# A minibinder against the helix and strands of a YxeA family protein

The starting design was a 93-residue minibinder of three helices, laid along a helix and the neighbouring strands of a YxeA family protein from Lactococcus. Nothing was tested at the bench: the structures and all effects on binding were computed.

Target sequence: MKKIILLYSAVFLIIGGSAYSWYQSQYKGDNYYVRIYDEYKPSEKEVYKKGKKVIRYTYTVQGFDEKGDSQILKFSTFYKIKPYSYLEIFYNEENGSVDWVGRDRSEIPKNALEQLQ

Starting design: SRKEEIKELAKFLKEQLKINIKIIKEPYDKMVERRKKGKKEYNPEGDEKIKEIKKHYNRLKKIEKNPSKFLKKIFGDLVSEEELKLIVSIVKN

The two are predicted to dock like this:
């Protein structure tokens, strides 16, 4: 009995809960769409990356989901975003902006695009 | 019996490997797919997450493909050589 329980514990330690917990933190979320207007000025902060000082740019912008509902989003980059770019931001309430990618205007849902004009 | 308990453990391990490989691969595939449509700009920190996900995926795939070395390290002190061979054979199939 105790020996078989130890074997199952070893299985769970290797395989189980850490993968599931990581999945929850990285995979669940909703898409929001933003447009980076020329007047948006990111905050700048010097940080260390691999022993070198670089500038981290943090944008705080209003985004809209596919239904047109708004959310204030904060995300960071190591370069300034080209003005008037459209971004898709994958947002999780627990972890914030998990990831983002640039999009063409034709890829923006209609209800969100109407809000981004 | 002990032999049946070991068989059930090995089947459980095999299933958990399959499940966890799928759990890790899904966010990896979605992050990669997002980048296929985004042509100019993307989150560079997302690339580091993709690399980390890929490392975790590859580690579990290595265990799934070649379990004898990894399972000996984990179970070698807990089971007999015969039991270890049984576990490895079930996980491989």
């Amino acid at each position: 009995m105790k020996k078989i329980i130890l074997l199952y514990s070893a299985v769970f330690l290797i395989i189980g809960g850490s993968a599931y917990s990581w999945y929850q933190s990285q995979y669940k979320g909703d898409n929001y769409y933003v447009r980076i207007y020329d007047e948006y000025k990111p905050s700048e902060k010097e940080v260390y990356k691999k022993g070198k000082k670089v500038i981290r740019y943090t944008y705080t912008v209003q985004g809209f989901d596919e239904k047109g509902d708004s959310q204030i989003l904060k995300f960071s980059t190591f370069y300034k975003i080209k003005p008037y770019s459209y971004l898709e931001i994958f947002y999780n309430e627990e972890n914030g902006s998990v990831d983002w990618v640039g999009r063409d205007r034709s890829e923006i849902p209609k209800n969100a695009l109407e809000q981004l004009q | 019996s002990r032999k049946e308990e070991i068989k059930e453990l090995a089947k459980f391990l095999k299933e958990q490997l399959k499940i966890n490989i799928k759990i890790i691969k899904e966010p990896y595939d979605k992050m990669v797919e997002r980048r296929k449509k985004g042509k100019k700009e993307y989150n560079p920190e997302g690339d580091e997450k993709i690399k980390e996900i890929k490392k975790h995926y590859n580690r579990l795939k290595k265990i799934e493909k070649n379990p004898s070395k990894f399972l000996k390290k984990i179970f070698g002190d807990l089971v007999s050589e015969e039991e270890l061979k049984l576990i490895v054979s079930i996980v491989k199939n």

Binder helix 1 followed the target helix from I4 to Y27, then reached the target strands with R34 and R35. The binder's next loop made backbone hydrogen bonds to target W100 and G102, while helices 2 and 3 also leaned on the target helix. Each step altered the baseline, the best design so far, and was compared with it. Substitution positions always refer to the binder.

## Helix 1 and the loop beside the strands

Step 1 combined N to Y at position 20 with F to V at position 75, and ranked lower. Binder N20 had rested on target I15, and binder F75 on target L7 and A10. The variant could not be placed reliably, so crowding at the first site and lost nonpolar cover at the second were only possibilities.

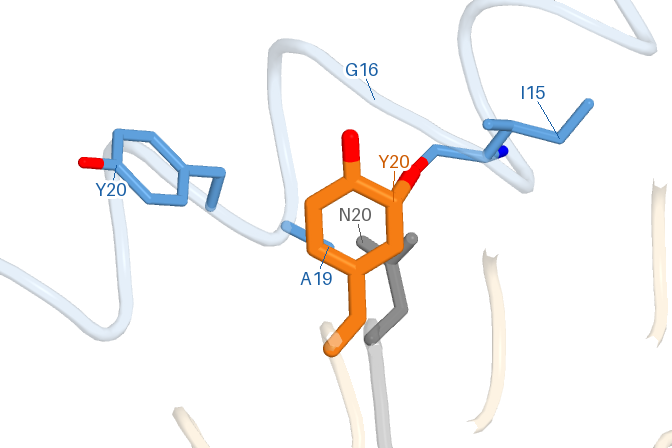
N to Y at position 20 near target I15, G16, A19 and Y20, with the old side chain gray, the new one orange and target residues blue. The close-ups each come from a single predicted structure, whose polar contacts are dashed; only those that persist from model to model count as bonds in the text.

In step 2, N to D at position 20 and M to E at position 31 were predicted to diminish binding sharply. The binding arrangement was again uncertain. One new acid could have faced nonpolar target I15 and the other target D99, which binder M31 had grazed; either might have been unfavorable.

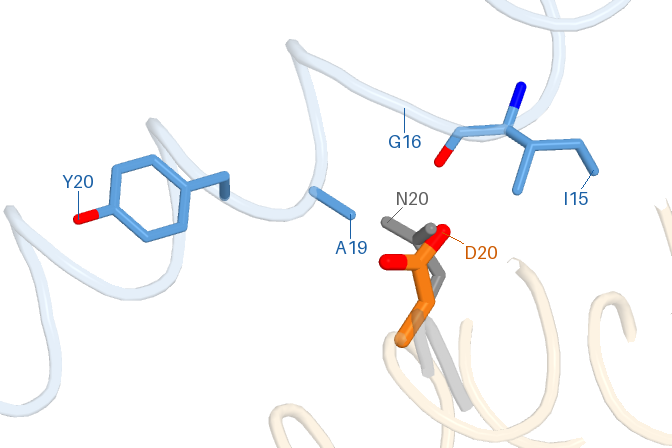
N to D at position 20, laid onto the earlier design's pose, near target I15, G16 and A19.

Step 3, E to Q at position 41, left the rank essentially unchanged. Glutamine kept the hydrogen bonds to the backbone of target K82 and G102, added one to S85, and traded packing on W100 for I81 and K82. The negative charge appeared dispensable.

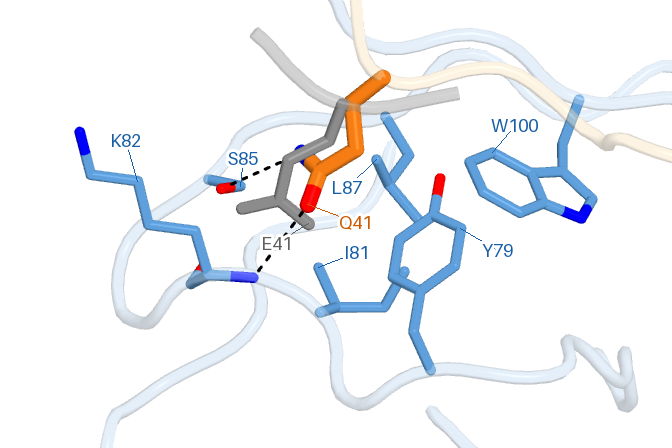
E to Q at position 41 among target Y79, I81, K82, S85 and W100.

Step 4 made three substitutions, I to L at position 24, Y to T at position 42 and G to I at position 46, which together were expected to help. Binder L24 reached target Y23, where isoleucine had made no lasting contact, and binder I46 lay against target W22 and D99. Threonine stayed on target V101 but gave up the backbone hydrogen bond to Y79, and binder N43 lost its bond to target D99. Added packing may have outweighed these losses, although no substitution was isolated. All three entered the baseline.

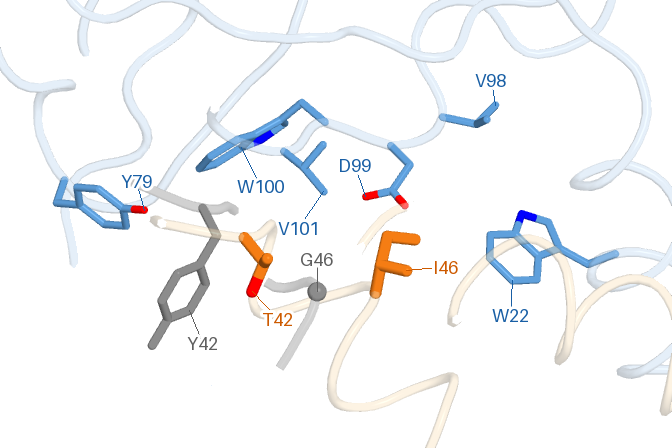
Y to T at position 42 and G to I at position 46, with target W22, Y79, D99 and V101.

R to E at position 34, in step 5, ranked far lower. The arginine had lain on target F90, formed a salt bridge with D99 and hydrogen-bonded through its backbone to R103. No dependable pose emerged for the variant, but reversing the charge plausibly turned attraction to D99 into repulsion.

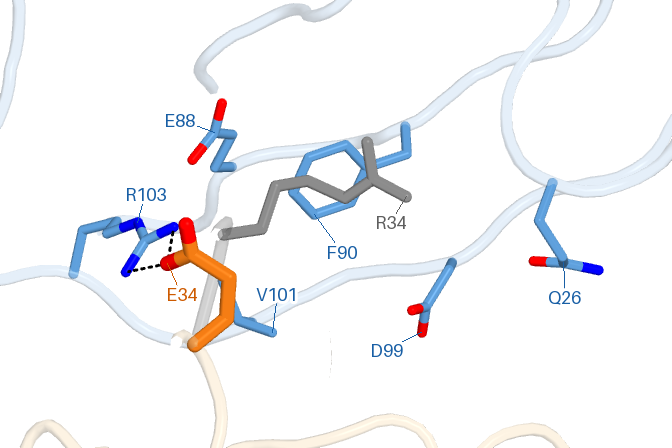
R to E at position 34 near target F90, D99 and R103.

## The helical face and its border with the strands

Step 6 paired L to I at position 13 with E to K at position 26 and was expected to make little difference. Isoleucine held target V11 but let go of I14, while lysine settled against target Y27, which glutamate had only brushed.

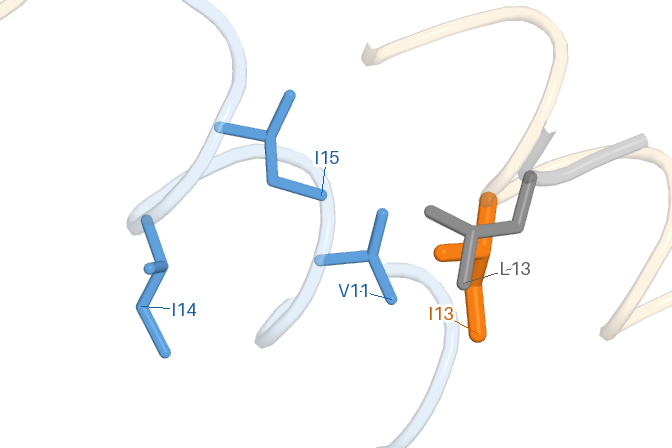
L to I at position 13 beside target V11, I14 and I15.

With P to S at position 27 and R to Y at position 59, step 7 ranked about level with the baseline. Proline's packing on target Y23 faded to a light touch, and tyrosine lost arginine's hydrogen bond to the backbone of target I14, along with most of the packing there. The contacts did not explain why this cost so little.

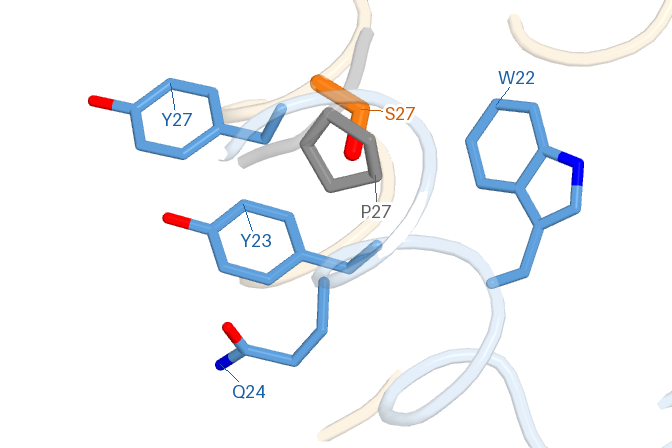
P to S at position 27 facing target W22, Y23 and Y27.

Step 8, R to K at position 34 with K to F at position 49, was expected to hurt. The binder shifted: its K34 left target F90 and D99 for N31, E88 and V101, and came near the like charge of R103. Position 49 moved from target W22 to Y23. A positive charge alone may not have replaced arginine's broad guanidinium group, though the phenylalanine could also have been responsible.

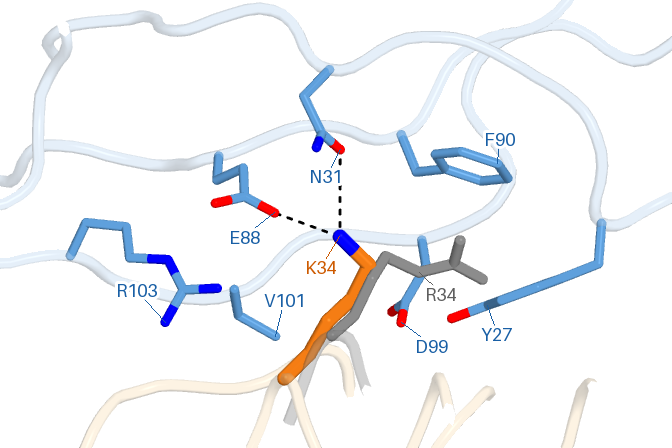
R to K at position 34 among target N31, E88, F90, D99 and R103.

Predicted binding hardly moved in step 9, Q to M at position 16. Methionine lay on target V11 instead of I15, apparently exchanging one nonpolar partner for another.

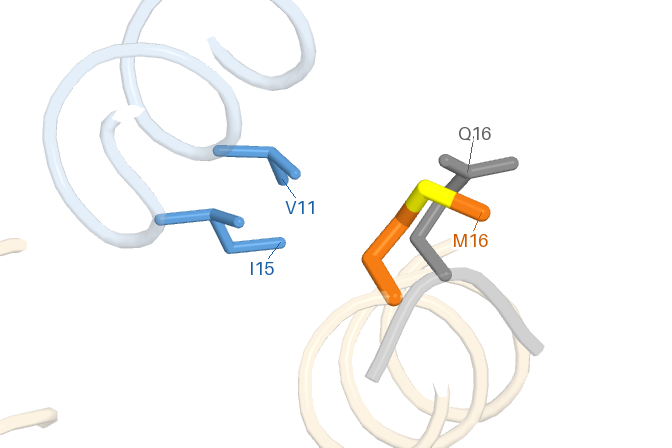
Q to M at position 16 beside target V11 and I15.

Step 10 brought N to M at position 43 and R to A at position 59, and ranked much lower, with no trustworthy placement. Binder N43 had packed and paired backbones with target W100, and binder R59 had held target I14. Because step 7 had tolerated losing that arginine, suspicion leaned toward position 43, without excluding the alanine.

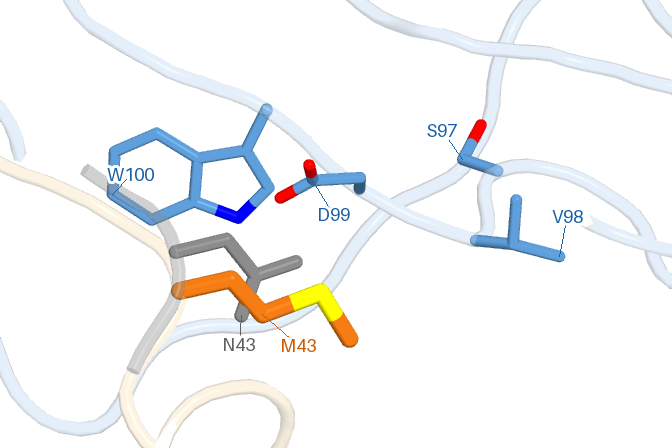
N to M at position 43 alongside target V98, D99 and W100.

E to Y at position 26, in step 11, was expected neither to help nor to hurt. The new ring met target Y27, but binder K30 lost its contact with that residue, so the changes may have cancelled.

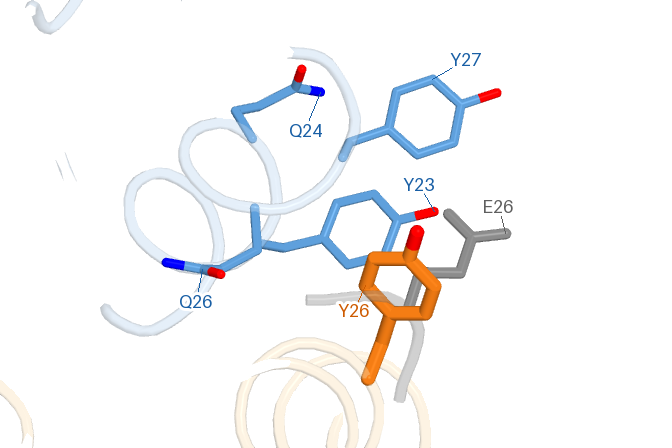
E to Y at position 26 near target Y23, Q26 and Y27.

Step 12 joined K to R at position 40 with P to W at position 44 and was predicted to diminish binding. Lysine had formed a salt bridge with target D104; arginine instead bridged to E88 and D99 and lay across W100 and V101, close to positive R103. Position 44 went from skimming target W100 to skimming target K49, and binder R35 lost target V101. The arginine may have intruded on an already occupied patch, but the two effects were not separated.

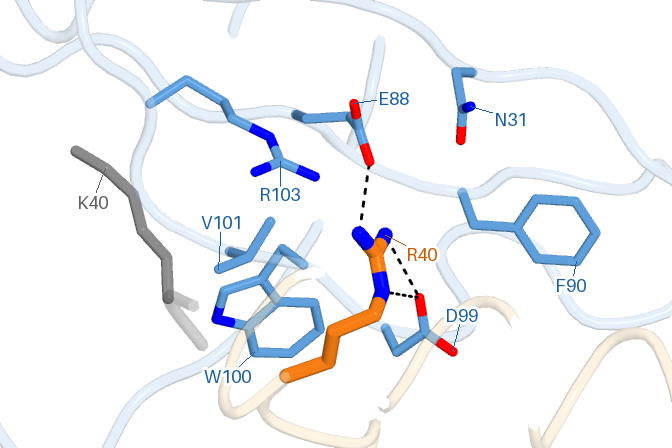
K to R at position 40, with the old binder laid onto the new pose, near target E88, D99, W100, V101 and R103.

## The aromatic and nonpolar patches

Step 13, P to V at position 27, was predicted to boost binding. Proline had packed only on target Y23, whereas valine also reached W22 and Q26, and binder N20 and I23 gained contact with target A19. Since serine had brought no gain in step 7, nonpolar bulk seemed a likelier cause than simply removing proline from a helix. Valine was carried forward.

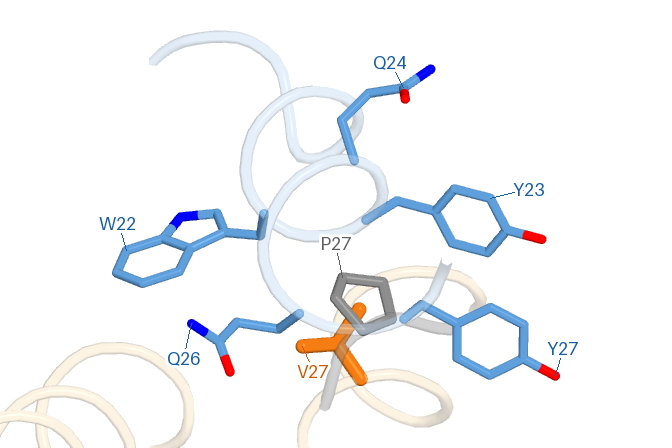
P to V at position 27 against target W22, Y23 and Q26.

N to S at position 20 ranked higher in step 14 and was retained. Asparagine had touched target I15 and A19, hydrogen-bonding to the A19 backbone; serine packed on I15 and bonded to its backbone instead. A small, neutral side chain probably suited this close approach of helices, consistent with the lower ranks of the variants carrying tyrosine or aspartate.

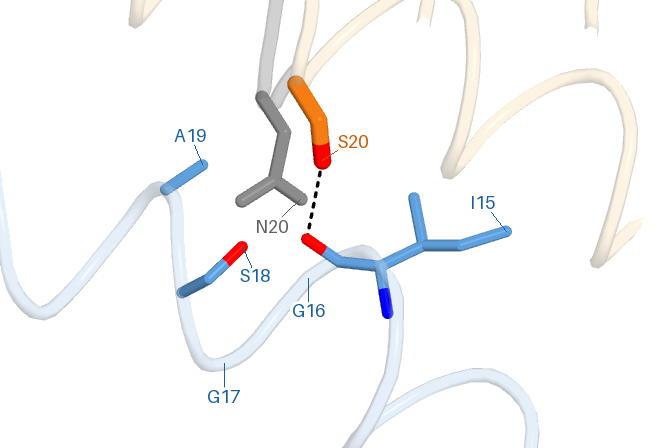
N to S at position 20 near target I15, G16 and A19.

In step 15, Q to L at position 16 and I to G at position 46 were together expected to help, and both joined the baseline. Glutamine had by then touched only target V11, but leucine spread across V11, F12, I15 and G16. Restoring glycine removed most packing on target D99, and binder N43 regained its hydrogen bond to that residue, while binder S20 lost its bond to target I15. Leucine's branched shape may have fitted better than methionine's, or the gain may have come from freeing space beside D99.

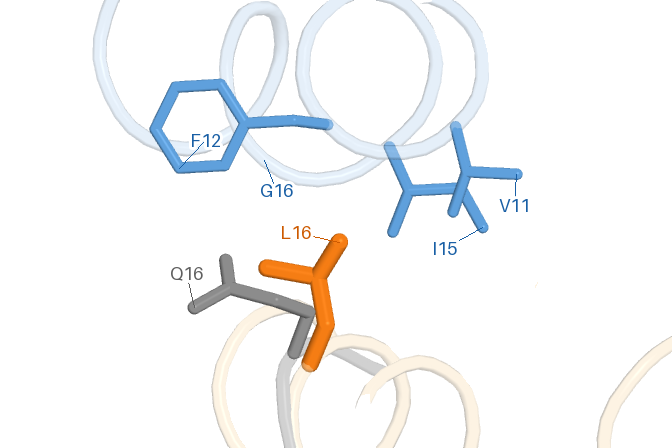
Q to L at position 16 against target V11, F12, I15 and G16.

Step 16 combined L to M at position 13, E to L at position 41 and F to Y at position 75, and ranked lower. Methionine remained on target V11. Leucine kept target Y79 and the backbone bond to G102 while adding packing on W100 and G102, and tyrosine added target V11 and a hydrogen bond to the L7 backbone. Binder T42 lost target V101, but the contacts offered no clear explanation for the decline.

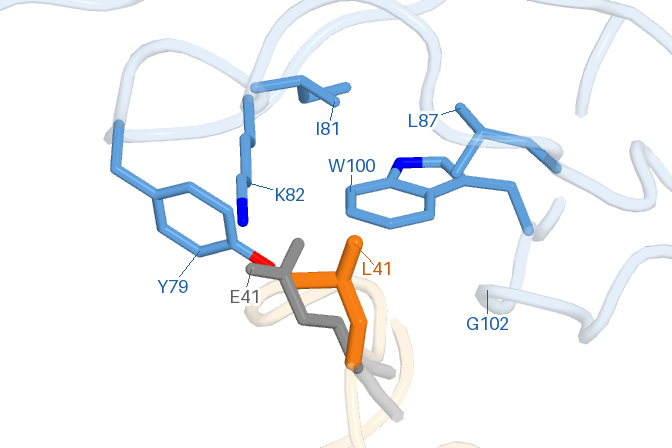
E to L at position 41 near target Y79, W100 and G102.

## What the target wants from a binder

The best design came from step 15. It ranked far higher than the start, had a confidently modelled interface, and carried L16, S20, L24, V27 and T42.

Final design: SRKEEIKELAKFLKELLKISIKILKEVYDKMVERRKKGKKETNPEGDEKIKEIKKHYNRLKKIEKNPSKFLKKIFGDLVSEEELKLIVSIVKN

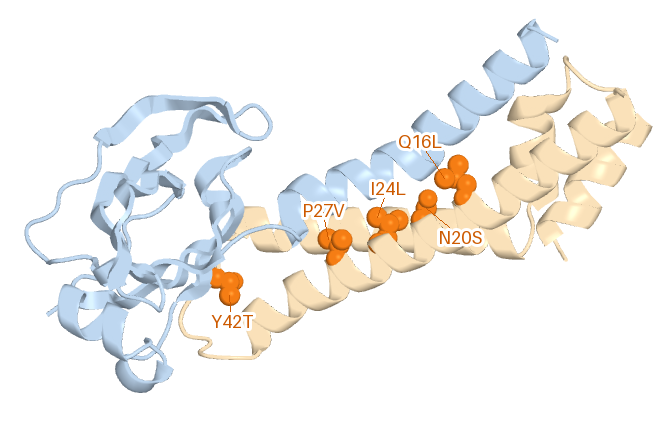
The final complex, with the target pale blue, the binder pale orange and side chains differing from the start as orange spheres.

Along the target helix, the predictions favored nonpolar side chains at binder positions 16, 24 and 27, covering the surface from target V11 to Y27, with a small, neutral residue at binder position 20. Only V27 and S20 showed their benefit as single substitutions. Binder L9, L13, L17, F75 and L78 supplied further nonpolar contact.

At the strands, the predictions favored keeping binder R34 against target F90 and D99, with R35 also pairing with D99. They likewise favored keeping binder N43, with glycine nearby at 46, in a loop whose backbone bonded to target W100 and G102. Binder position 26 tolerated varied side chains, and position 41 accepted glutamate or glutamine. The clearest thing to avoid was an acid at binder position 34; lysine there, bulk or negative charge at 20, methionine at 43 and arginine at 40 were also disfavored, though only in combination with other substitutions.